The target is a bacterial Peptidase M15A C-terminal domain-containing protein.

Target sequence: MDDWEYFTDEELYCPCCDGGEMKAAFMVRLVELRKALDFPFPISSGFRCKQHNANIGGVKNSYHLLGRAVDITLTHDQAYQVVAKAKEFGFFGVGVSQKGQNRFVHLDNRTQSAVTFFSY

Starting nanobody, numbered sequentially along the chain: QVQLVESGGGLVQAGGSLRLSCAASGSISNFFYIGWYRQAPGKERELVAAIVSRSPWIYYADSVKGRFTISRDNAKNTVYLQMNSLKPEDTAVYYCAAIFYGTPDEYWGQGTQVTVSS

Modelled complex:
């Protein structure tokens, strides 16, 4: 069990099996981004097992399956601030959903030379 | 580009001590995080201890708290892991790794073997 500052196992692990492992290199980046911005990062999704990922319609090769992604419930201004800092902290996968009741930002540390920025 | 070289591993009796060094051969001025990891045979690689460049915070795995100490010497571009009260369960290849701002990449050393006999 990894004890990450600011984040609980409950919010990071798969809700269907209470299992999974977040990668250390990913989590250290997330913790430091959280420190730099100094506001709460409520996690709506961290690690997903294959069954849960399929059940919620996640893509087959989701970084959530690898423990290398989070979805963070963020307001308009906080979502903007996270997006603005994402590349500096090594998050090269950045997704946004800022409509209706389900507002979040997706971050992953995919290995590539340029940021993939996308919307849901 | 930074190259990382670990040293200081070896064979030691339980209760003994070792000091590992991770020497960087390039600039580490923009490093984000430098940490020590270990991997025992048949096990997954685990984070043991780490330092963050912009914070006095030091990170330790629960299994090593109170026994291991990470430190750095900026003049030598070197990070150390002082391992005290060693146990057979600490037997592993120890790796240093660094991550830097502005890239998702991880940089790894080659590893140094630590063997703790009972």
């Amino acid at each position: 069990m990894d004890d990450w500052e600011y984040f609980t196992d409950e919010e990071l692990y798969c809700p269907c099996c209470d299992g999974g492992e977040m990668k250390a290199a990913f989590m250290v980046r997330l913790v430091e981004l959280r420190k730099a911005l100094d506001f709460p990062f409520p996690i709506s999704s961290g690690f997903r097992c294959k069954q849960h990922n399929a059940n919620i319609g996640g893509v087959k090769n989701s970084y959530h399956l690898l423990g290398r992604a989070v979805d963070i419930t963020l307001t308009h201004d906080q979502a903007y601030q996270v997006v603005a800092k994402a590349k500096e902290f090594g998050f090269f996968g950045v997704g946004v959903s800022q409509k209706g009741q389900n507002r979040f930002v997706h971050l992953d540390n995919r290995t590539q030379s340029a940021v993939t920025f996308f919307s849901y | 580009q930074v190259q990382l070289v670990e040293s200081g591993g070896g064979l030691v009796q339980a209760g003994g001590s070792l000091r590992l060094s991770c020497a960087a051969s390039g600039s580490i001025s923009n490093f984000f995080y430098i940490g020590w990891y270990r991997q025992a045979p048949g096990k997954e690689r685990e984070l043991v201890a780490a330092i963050v460049s912009r914070s006095p915070w030091i990170y330790y795995a629960d299994s090593v708290k109170g026994r291991f100490t990470i430190s750095r010497d900026n003049a030598k571009n070197t990070v150390y892991l002082q391992m005290n009260s060693l146990k057979p369960e600490d037997t592993a290849v120890y790796y240093c790794a660094a991550i830097f701002y502005g890239t998702p990449d991880e940089y790894w050393g080659q590893g140094t073997q630590v063997t703790v006999s009972s």

All structures and binding effects here are model predictions, so experiments might show something different.

## Candidate 1

Do F to S at position 32 and R to Y at position 54 make the binder less effective? Yes, it is predicted to be far less effective, and the starting design remains the incumbent.

Binder F32, in CDR1, rests against target V28, R29, E32 and F89, while R54, in CDR2, forms a salt bridge with target E88. The candidate cannot be placed reliably, plausibly because it gives up both a broad nonpolar surface and a charge pair.

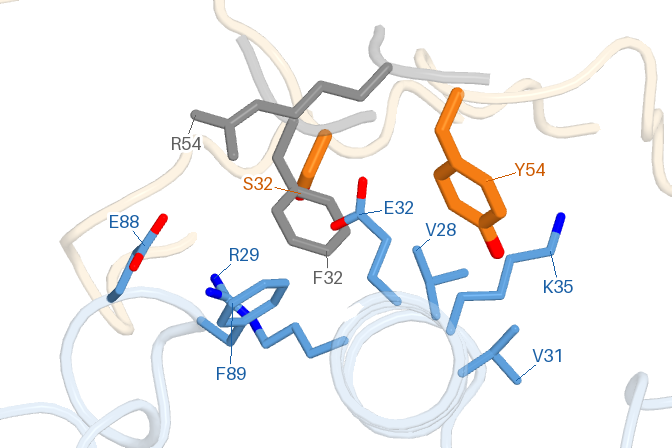
F to S at position 32 and R to Y at position 54, old side chains gray and new ones orange, with target residues including V28, R29, E88 and F89 in blue. In every panel, a dashed line is a polar contact in that particular model; only those that persist from model to model count as bonds in the text.

## Candidate 2

Is it true that W to Y at position 57 and G to Y at position 102 leave binding unaffected? No, predicted binding rises, and both mutations carry forward.

In CDR3, Y102 keeps the glycine's backbone hydrogen bond with target E88 and adds packing against K87 and E88, whose side-chain carbons can support a ring. In CDR2, Y57, like the tryptophan, only grazes the target, while binder S55 gains a hydrogen bond to target E32. The added packing may help, though neither mutation is tested alone.

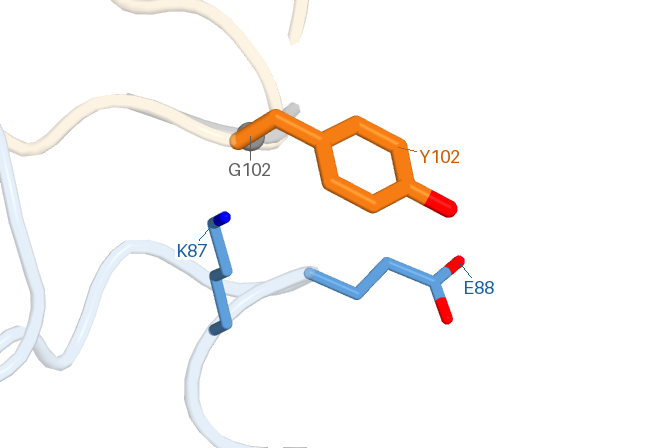
G to Y at position 102, with target K87 and E88.

## Candidate 3

Following Y to R at position 57 and Y to P at position 102, how does the binder compare with the incumbent? It is predicted to bind far worse and is set aside.

No dependable pose emerges. Proline removes the ring lying against target K87 and E88 and lacks a backbone NH, which could disrupt the hydrogen bond with E88. Arginine brings positive charge near target K35, but also near acidic E5 and E32, so its role is unclear.

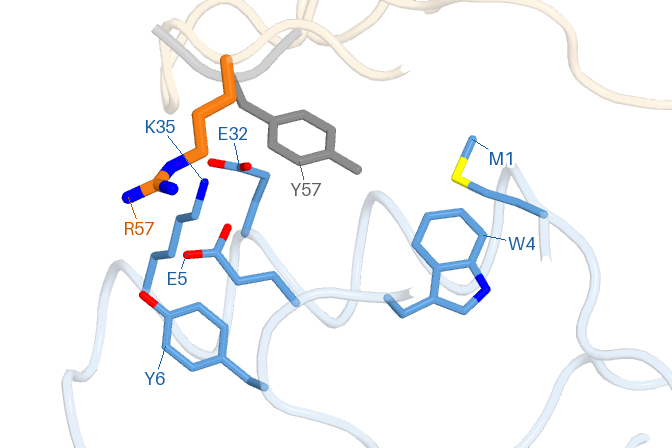
Y to R at position 57, overlaid on the earlier design's pose, with target W4, E5, E32 and K35.

## Candidate 4

What verdict would you give S to T at position 55 and I to T at position 58? Favourable: predicted binding goes up, and this becomes the incumbent.

Neither CDR2 threonine holds a lasting contact here, and the serine's hydrogen bond to target E32 disappears. Binder Y57 and Y59 gain packing against target K35 and V28 respectively, while binder P104 loses target N109. The loop may settle differently, but direct contacts do not explain the gain.

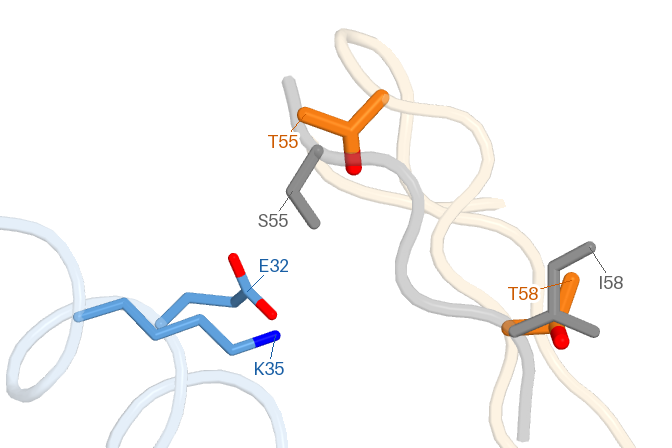
S to T at position 55 and I to T at position 58, with target E32 and K35.

## Candidate 5

Should I prioritize Y to F at position 59, Y to D at position 102 and T to Y at position 103? No, deprioritize them; predicted binding falls sharply.

Binder Y59, in CDR2, nestles against target W4 and V28, whereas phenylalanine holds no consistent contact. Positions 102 and 103 keep their backbone hydrogen bonds, but D102 loses its packing and puts negative charge beside target E88. Framework L47 also loses target A24. Backbone bonds alone seem insufficient.

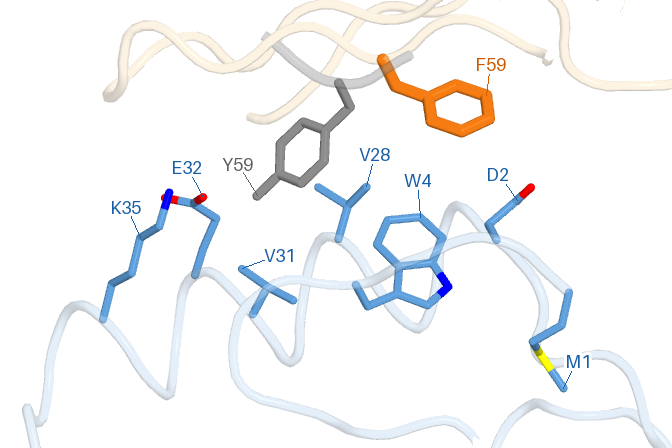
Y to F at position 59, with target D2, W4 and V28.

## Candidate 6

What do Y to P at position 59 and Y to S at position 102 do to affinity? They lower predicted affinity greatly, so the incumbent stays.

Binder P59 meets target M1 instead of W4 and V28, and S102 retains only the backbone bond with target E88. Binder Y57 loses target K35, and framework E44 approaches the like-charged target E21. New contacts from binder D105 and E106 apparently cannot make up for two missing rings.

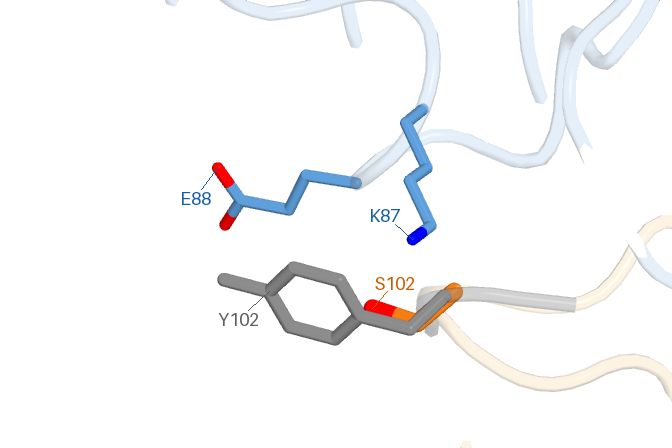
Y to S at position 102, with target K87 and E88.

## Candidate 7

Do V to A at position 52 and P to G at position 104 make the binder less effective? Yes, far less in the prediction, and both are dropped.

In the incumbent, CDR2's V52 leans on target E32, and CDR3's P104 sits against target F92, R110 and T111. The candidate has no trustworthy pose. Both mutations remove nonpolar surface, and glycine may also loosen a loop that proline stiffens.

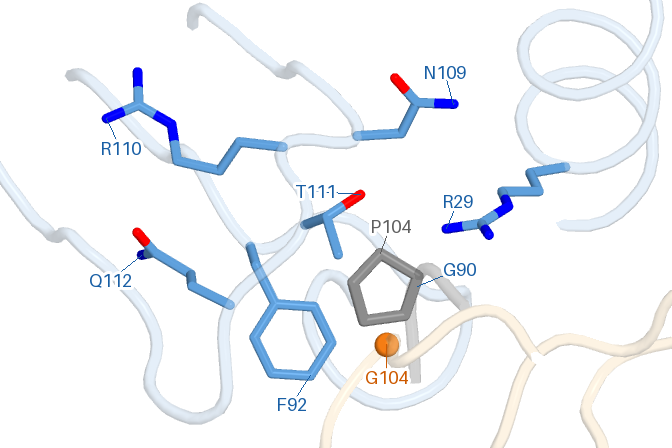
P to G at position 104, with target F92, R110 and T111.

## Candidate 8

Is it true that Y to Q at position 57, F to H at position 100 and T to N at position 103 leave binding unaffected? No, predicted binding drops steeply, and the incumbent stands.

Binder Q57 hydrogen-bonds to target K35, replacing the tyrosine's packing there and its bond to E5. In CDR3, F100 and T103 both make backbone hydrogen bonds to target R29; H100 and N103 make neither. Side chains may thus matter by positioning the backbone.

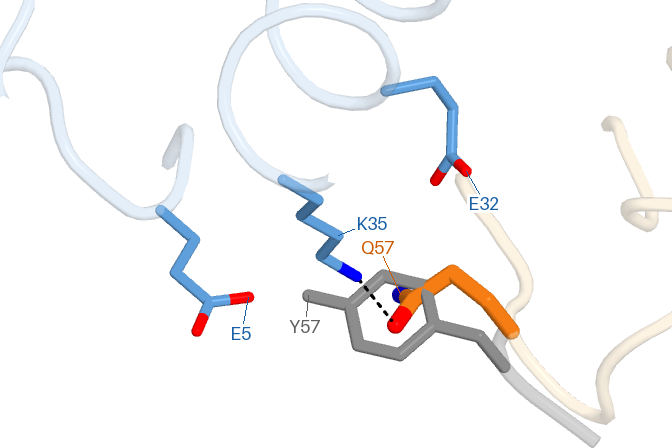
Y to Q at position 57, with target E5, E32 and K35.

## Candidate 9

Following V to A at position 52, F to L at position 100 and T to P at position 103, how does the binder compare with the incumbent? It is expected to bind far worse and is discarded.

The pose is too uncertain to read. Alanine shortens the side chain touching target E32, and proline could distort the CDR3 backbone that holds target R29. Leucine's share cannot be separated from theirs.

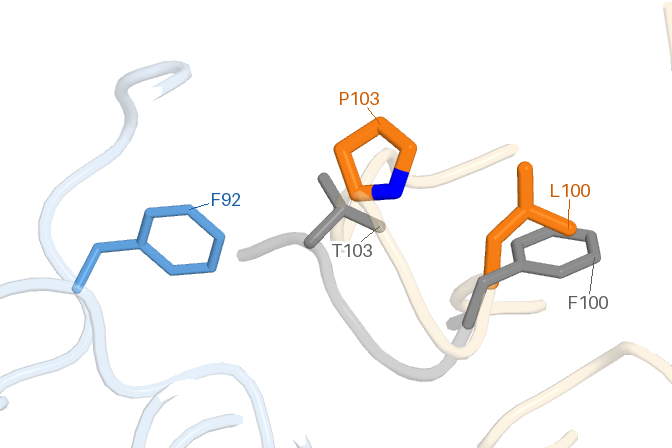
T to P at position 103 and F to L at position 100, with target F92.

## Candidate 10

What verdict would you give F to Y at position 32, Y to V at position 33 and T to S at position 103? Unfavourable: predicted binding goes down, and none is adopted.

In CDR1, Y32 keeps target E32 and F89 but loses R29, while V33 still reaches target V28. Binder S103 preserves the backbone bond to R29, and binder Y101 loses target F89. Poorer packing around CDR1 is a possible cause.

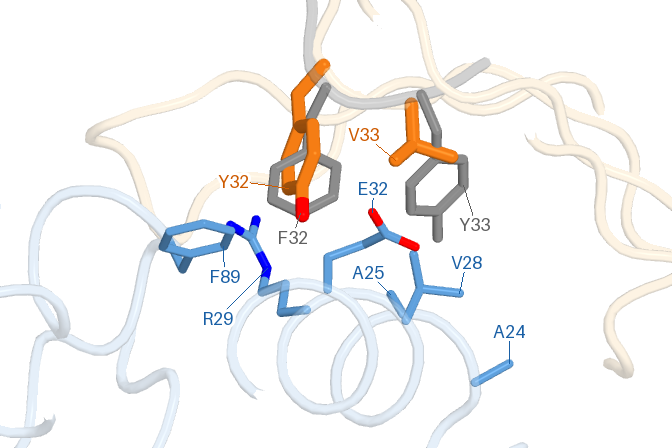
F to Y at position 32 and Y to V at position 33, with target V28, R29, E32 and F89.

## Candidate 11

Should I prioritize Y to G at position 59 and Y to H at position 102? No, pass over them; computed binding falls heavily.

Binder H102 preserves both the packing and the backbone bond with target E88. Binder G59 gives up target W4 and V28 and merely brushes M1. Uncovering that nonpolar patch is the likelier problem, although histidine may contribute.

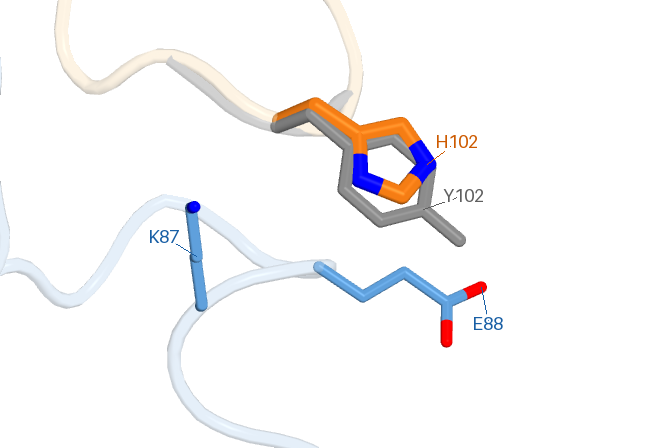
Y to H at position 102, with target K87 and E88.

## Candidate 12

What do V to G at position 52 and E to L at position 106 do to affinity? They lower it substantially in the model, leaving the incumbent in place.

Binder G52 loses target E32, while L106, in CDR3, skims target A25 just as the glutamate does. Binder Y33 picks up E32, but Y59 loses target V28. Removing the valine may rearrange the neighbouring aromatic residues.

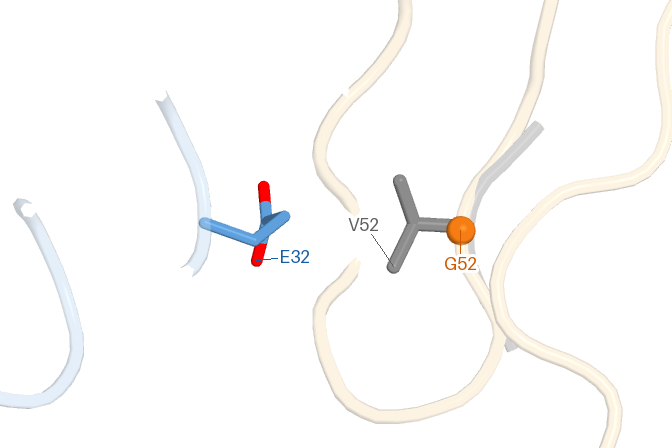
V to G at position 52, with target E32.

## Candidate 13

Do I to G at position 99, F to L at position 100 and T to S at position 103 make the binder less effective? No, it is predicted to be more effective, and all three join the incumbent.

These CDR3 contacts hardly change: G99 only grazes target R29, and L100 and S103 keep both backbone bonds to it. Binder Y33 gains packing against R29, and Y59 gains packing and a hydrogen bond with target D2, while binder Y101 loses target F89 and P104 loses T111. Smaller side chains may let the binder seat better, but no single mutation earns the credit.

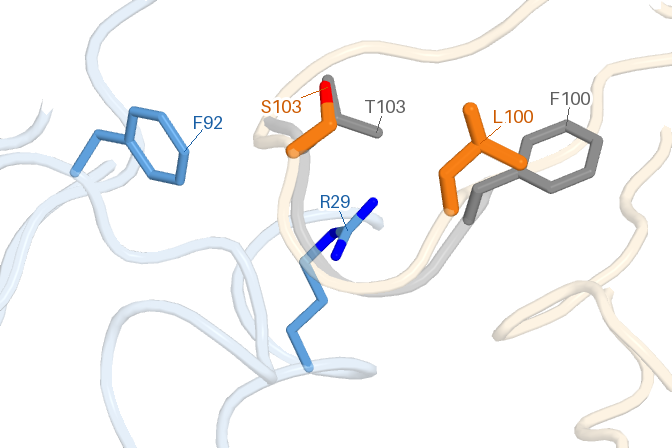
T to S at position 103 and F to L at position 100, with target R29 and F92.

## Candidate 14

Is it true that Y to F at position 101 and Y to I at position 102 leave binding unaffected? No, predicted binding drops, so both tyrosines stay.

Either ring at CDR3 position 101 makes only glancing contact with target E88. Binder I102 keeps target K87 and the backbone bond but stops packing against E88. A branched side chain may cover this surface less well than a flat ring.

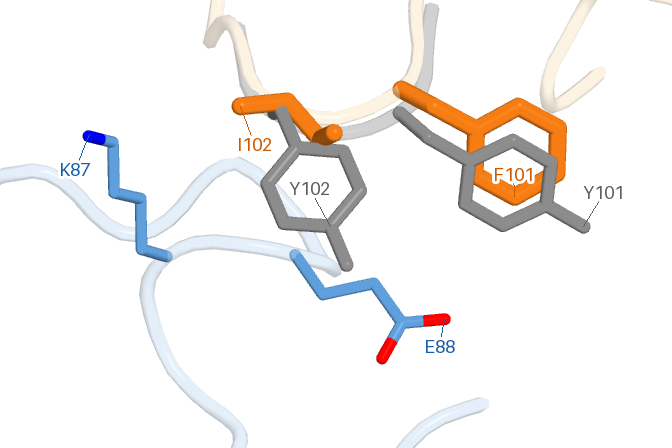
Y to I at position 102 and Y to F at position 101, with target K87 and E88.

## Candidate 15

Following F to L at position 32 and Y to F at position 33, how does the binder compare with the incumbent? It is predicted to bind comparably, and the incumbent is retained.

Binder L32 still meets target E32 and F89, and F33 lies against target A25 and V28. Both lose target R29, which gains a backbone bond from binder D105, while binder T55, Y57 and D62 each shed a contact. CDR1 appears to tolerate this pair of sizeable nonpolar replacements.

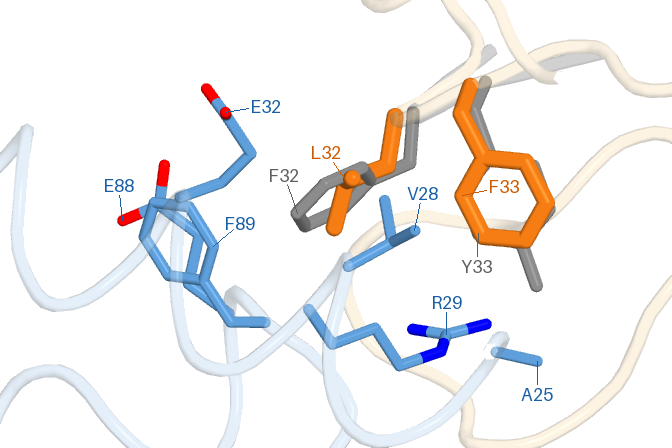
F to L at position 32 and Y to F at position 33, with target A25, V28, R29, E32 and F89.

## Candidate 16

What verdict would you give V to A at position 52 and P to G at position 104 on the current incumbent? Strongly unfavourable: predicted binding goes down, and the pair is again rejected.

Binder A52 scarcely reaches target E32. G104 trades the proline's snug fit against target F92, N109 and R110 for faint contacts, and binder R54 loses its salt bridge with target E88. The smaller residues seem to leave both loops poorly supported.

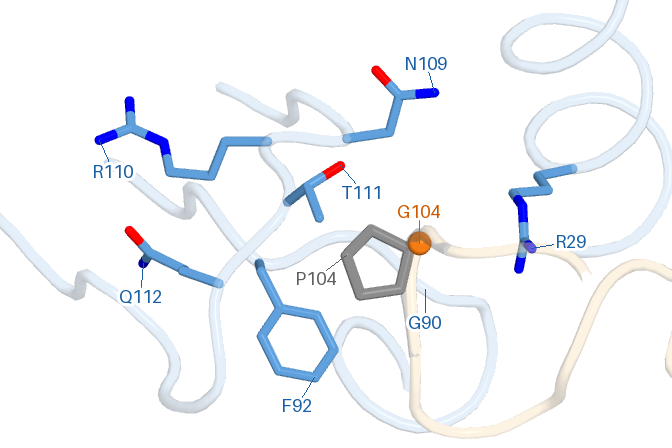
P to G at position 104, with target F92, N109 and R110.

## Candidate 17

Should I prioritize F to W at position 32, D to G at position 105 and E to Y at position 106? No, predicted binding falls a long way, so they are left behind.

The model finds no convincing placement. Tryptophan may be too bulky among target R29, E32 and F89. Binder D105 and E106 have little direct contact, but replacing them could reshape CDR3, so the cause remains open.

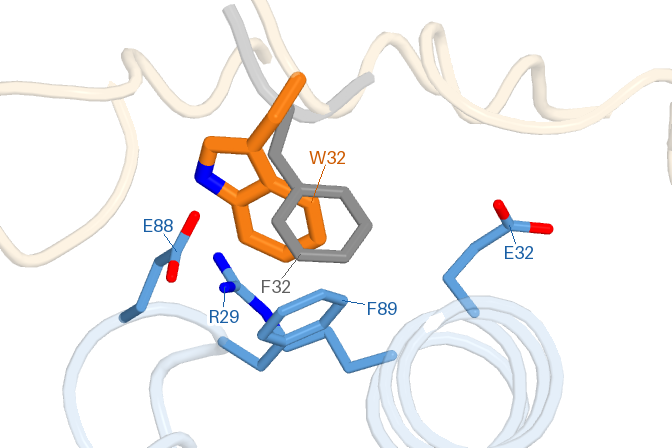
F to W at position 32, overlaid on the earlier design's pose, with target R29, E32, E88 and F89.

## Candidate 18

What do Y to S at position 33 and P to Y at position 104 do to affinity? They lower predicted affinity sharply, and neither is kept.

Binder S33 loses the ring's contacts with target V28 and R29. Y104 touches target N109 and T111 but leaves F92 and R110, suggesting that a larger ring cannot reproduce proline's compact fit.

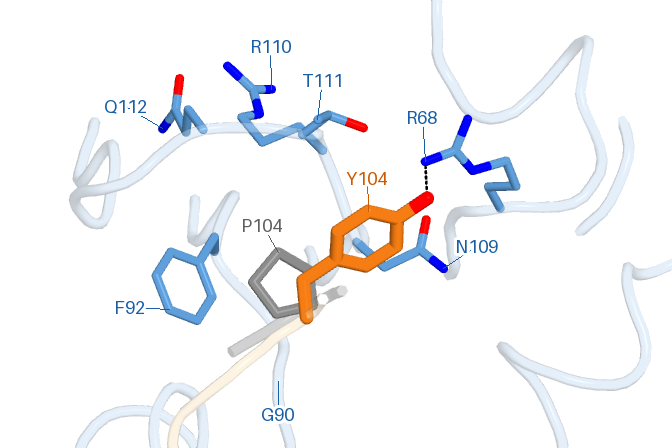
P to Y at position 104, with target F92, N109, R110 and T111.

## Candidate 19

Do Y to W at position 33 and P to L at position 104 make the binder less effective? Yes, much less in the prediction, and the incumbent holds.

Binder W33 loses target V28 and only brushes R29. L104 meets target R29, G90 and N109 but loses F92 and R110, and binder S103 loses its backbone bond to R29. Proline may be shaping the loop as well as filling space.

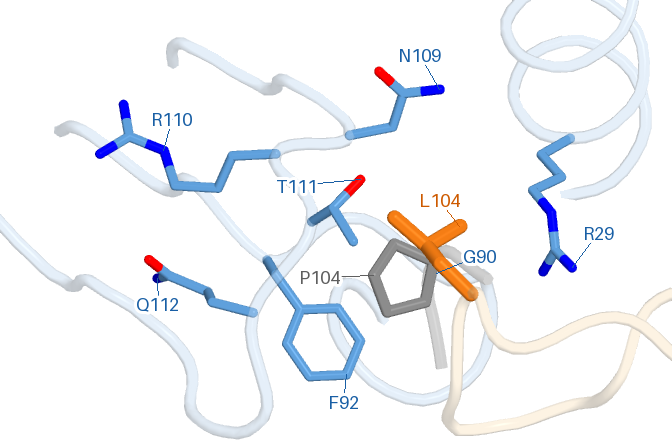
P to L at position 104, with target R29, G90, F92, N109 and R110.

## What the predictions favor

The best design is candidate 13, predicted to bind far better than the start, with a confidently modelled interface. It carries T55, Y57, T58, G99, L100, Y102 and S103.

Final sequence: QVQLVESGGGLVQAGGSLRLSCAASGSISNFFYIGWYRQAPGKERELVAAIVSRTPYTYYADSVKGRFTISRDNAKNTVYLQMNSLKPEDTAVYYCAAGLYYSPDEYWGQGTQVTVSS

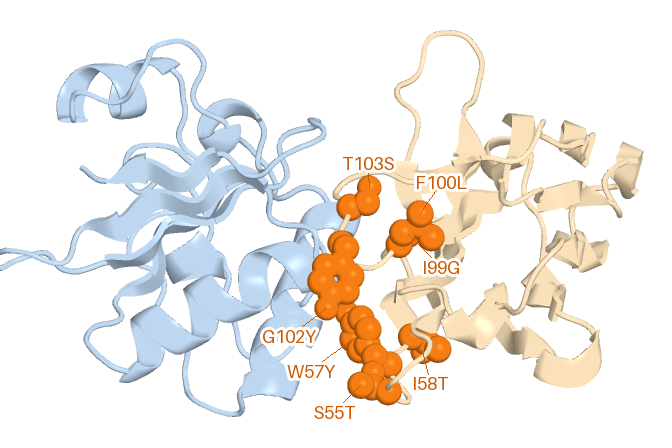
The whole final complex, target pale blue and binder pale orange, with side chains that differ from the start as orange spheres.

Because the mutations come in groups, preferences at single positions are inferences. The predictions favor sizeable nonpolar or aromatic side chains at binder positions 32 and 33, covering target V28, R29, E32 and F89. In CDR2, they favor V52 against target E32, Y57 against V28, V31 and E32, and Y59 against D2, W4, A24 and V28. Binder T55 hydrogen-bonds to target E32 in the final model, and salt bridges join binder R54 to target E88 and framework E44 to target K23.

In CDR3, they favor a backbone that holds target R29 from positions 100 and 103, as it does with leucine and serine. Tyrosine suits position 102, adding packing against target K87 and E88 to a backbone bond, and compact proline suits position 104 beside target F92, N109 and R110.

The predictions argue against shrinking V52, replacing Y59, Y102 or P104, putting serine or tryptophan at 32 or 33, and introducing proline at 102 or 103.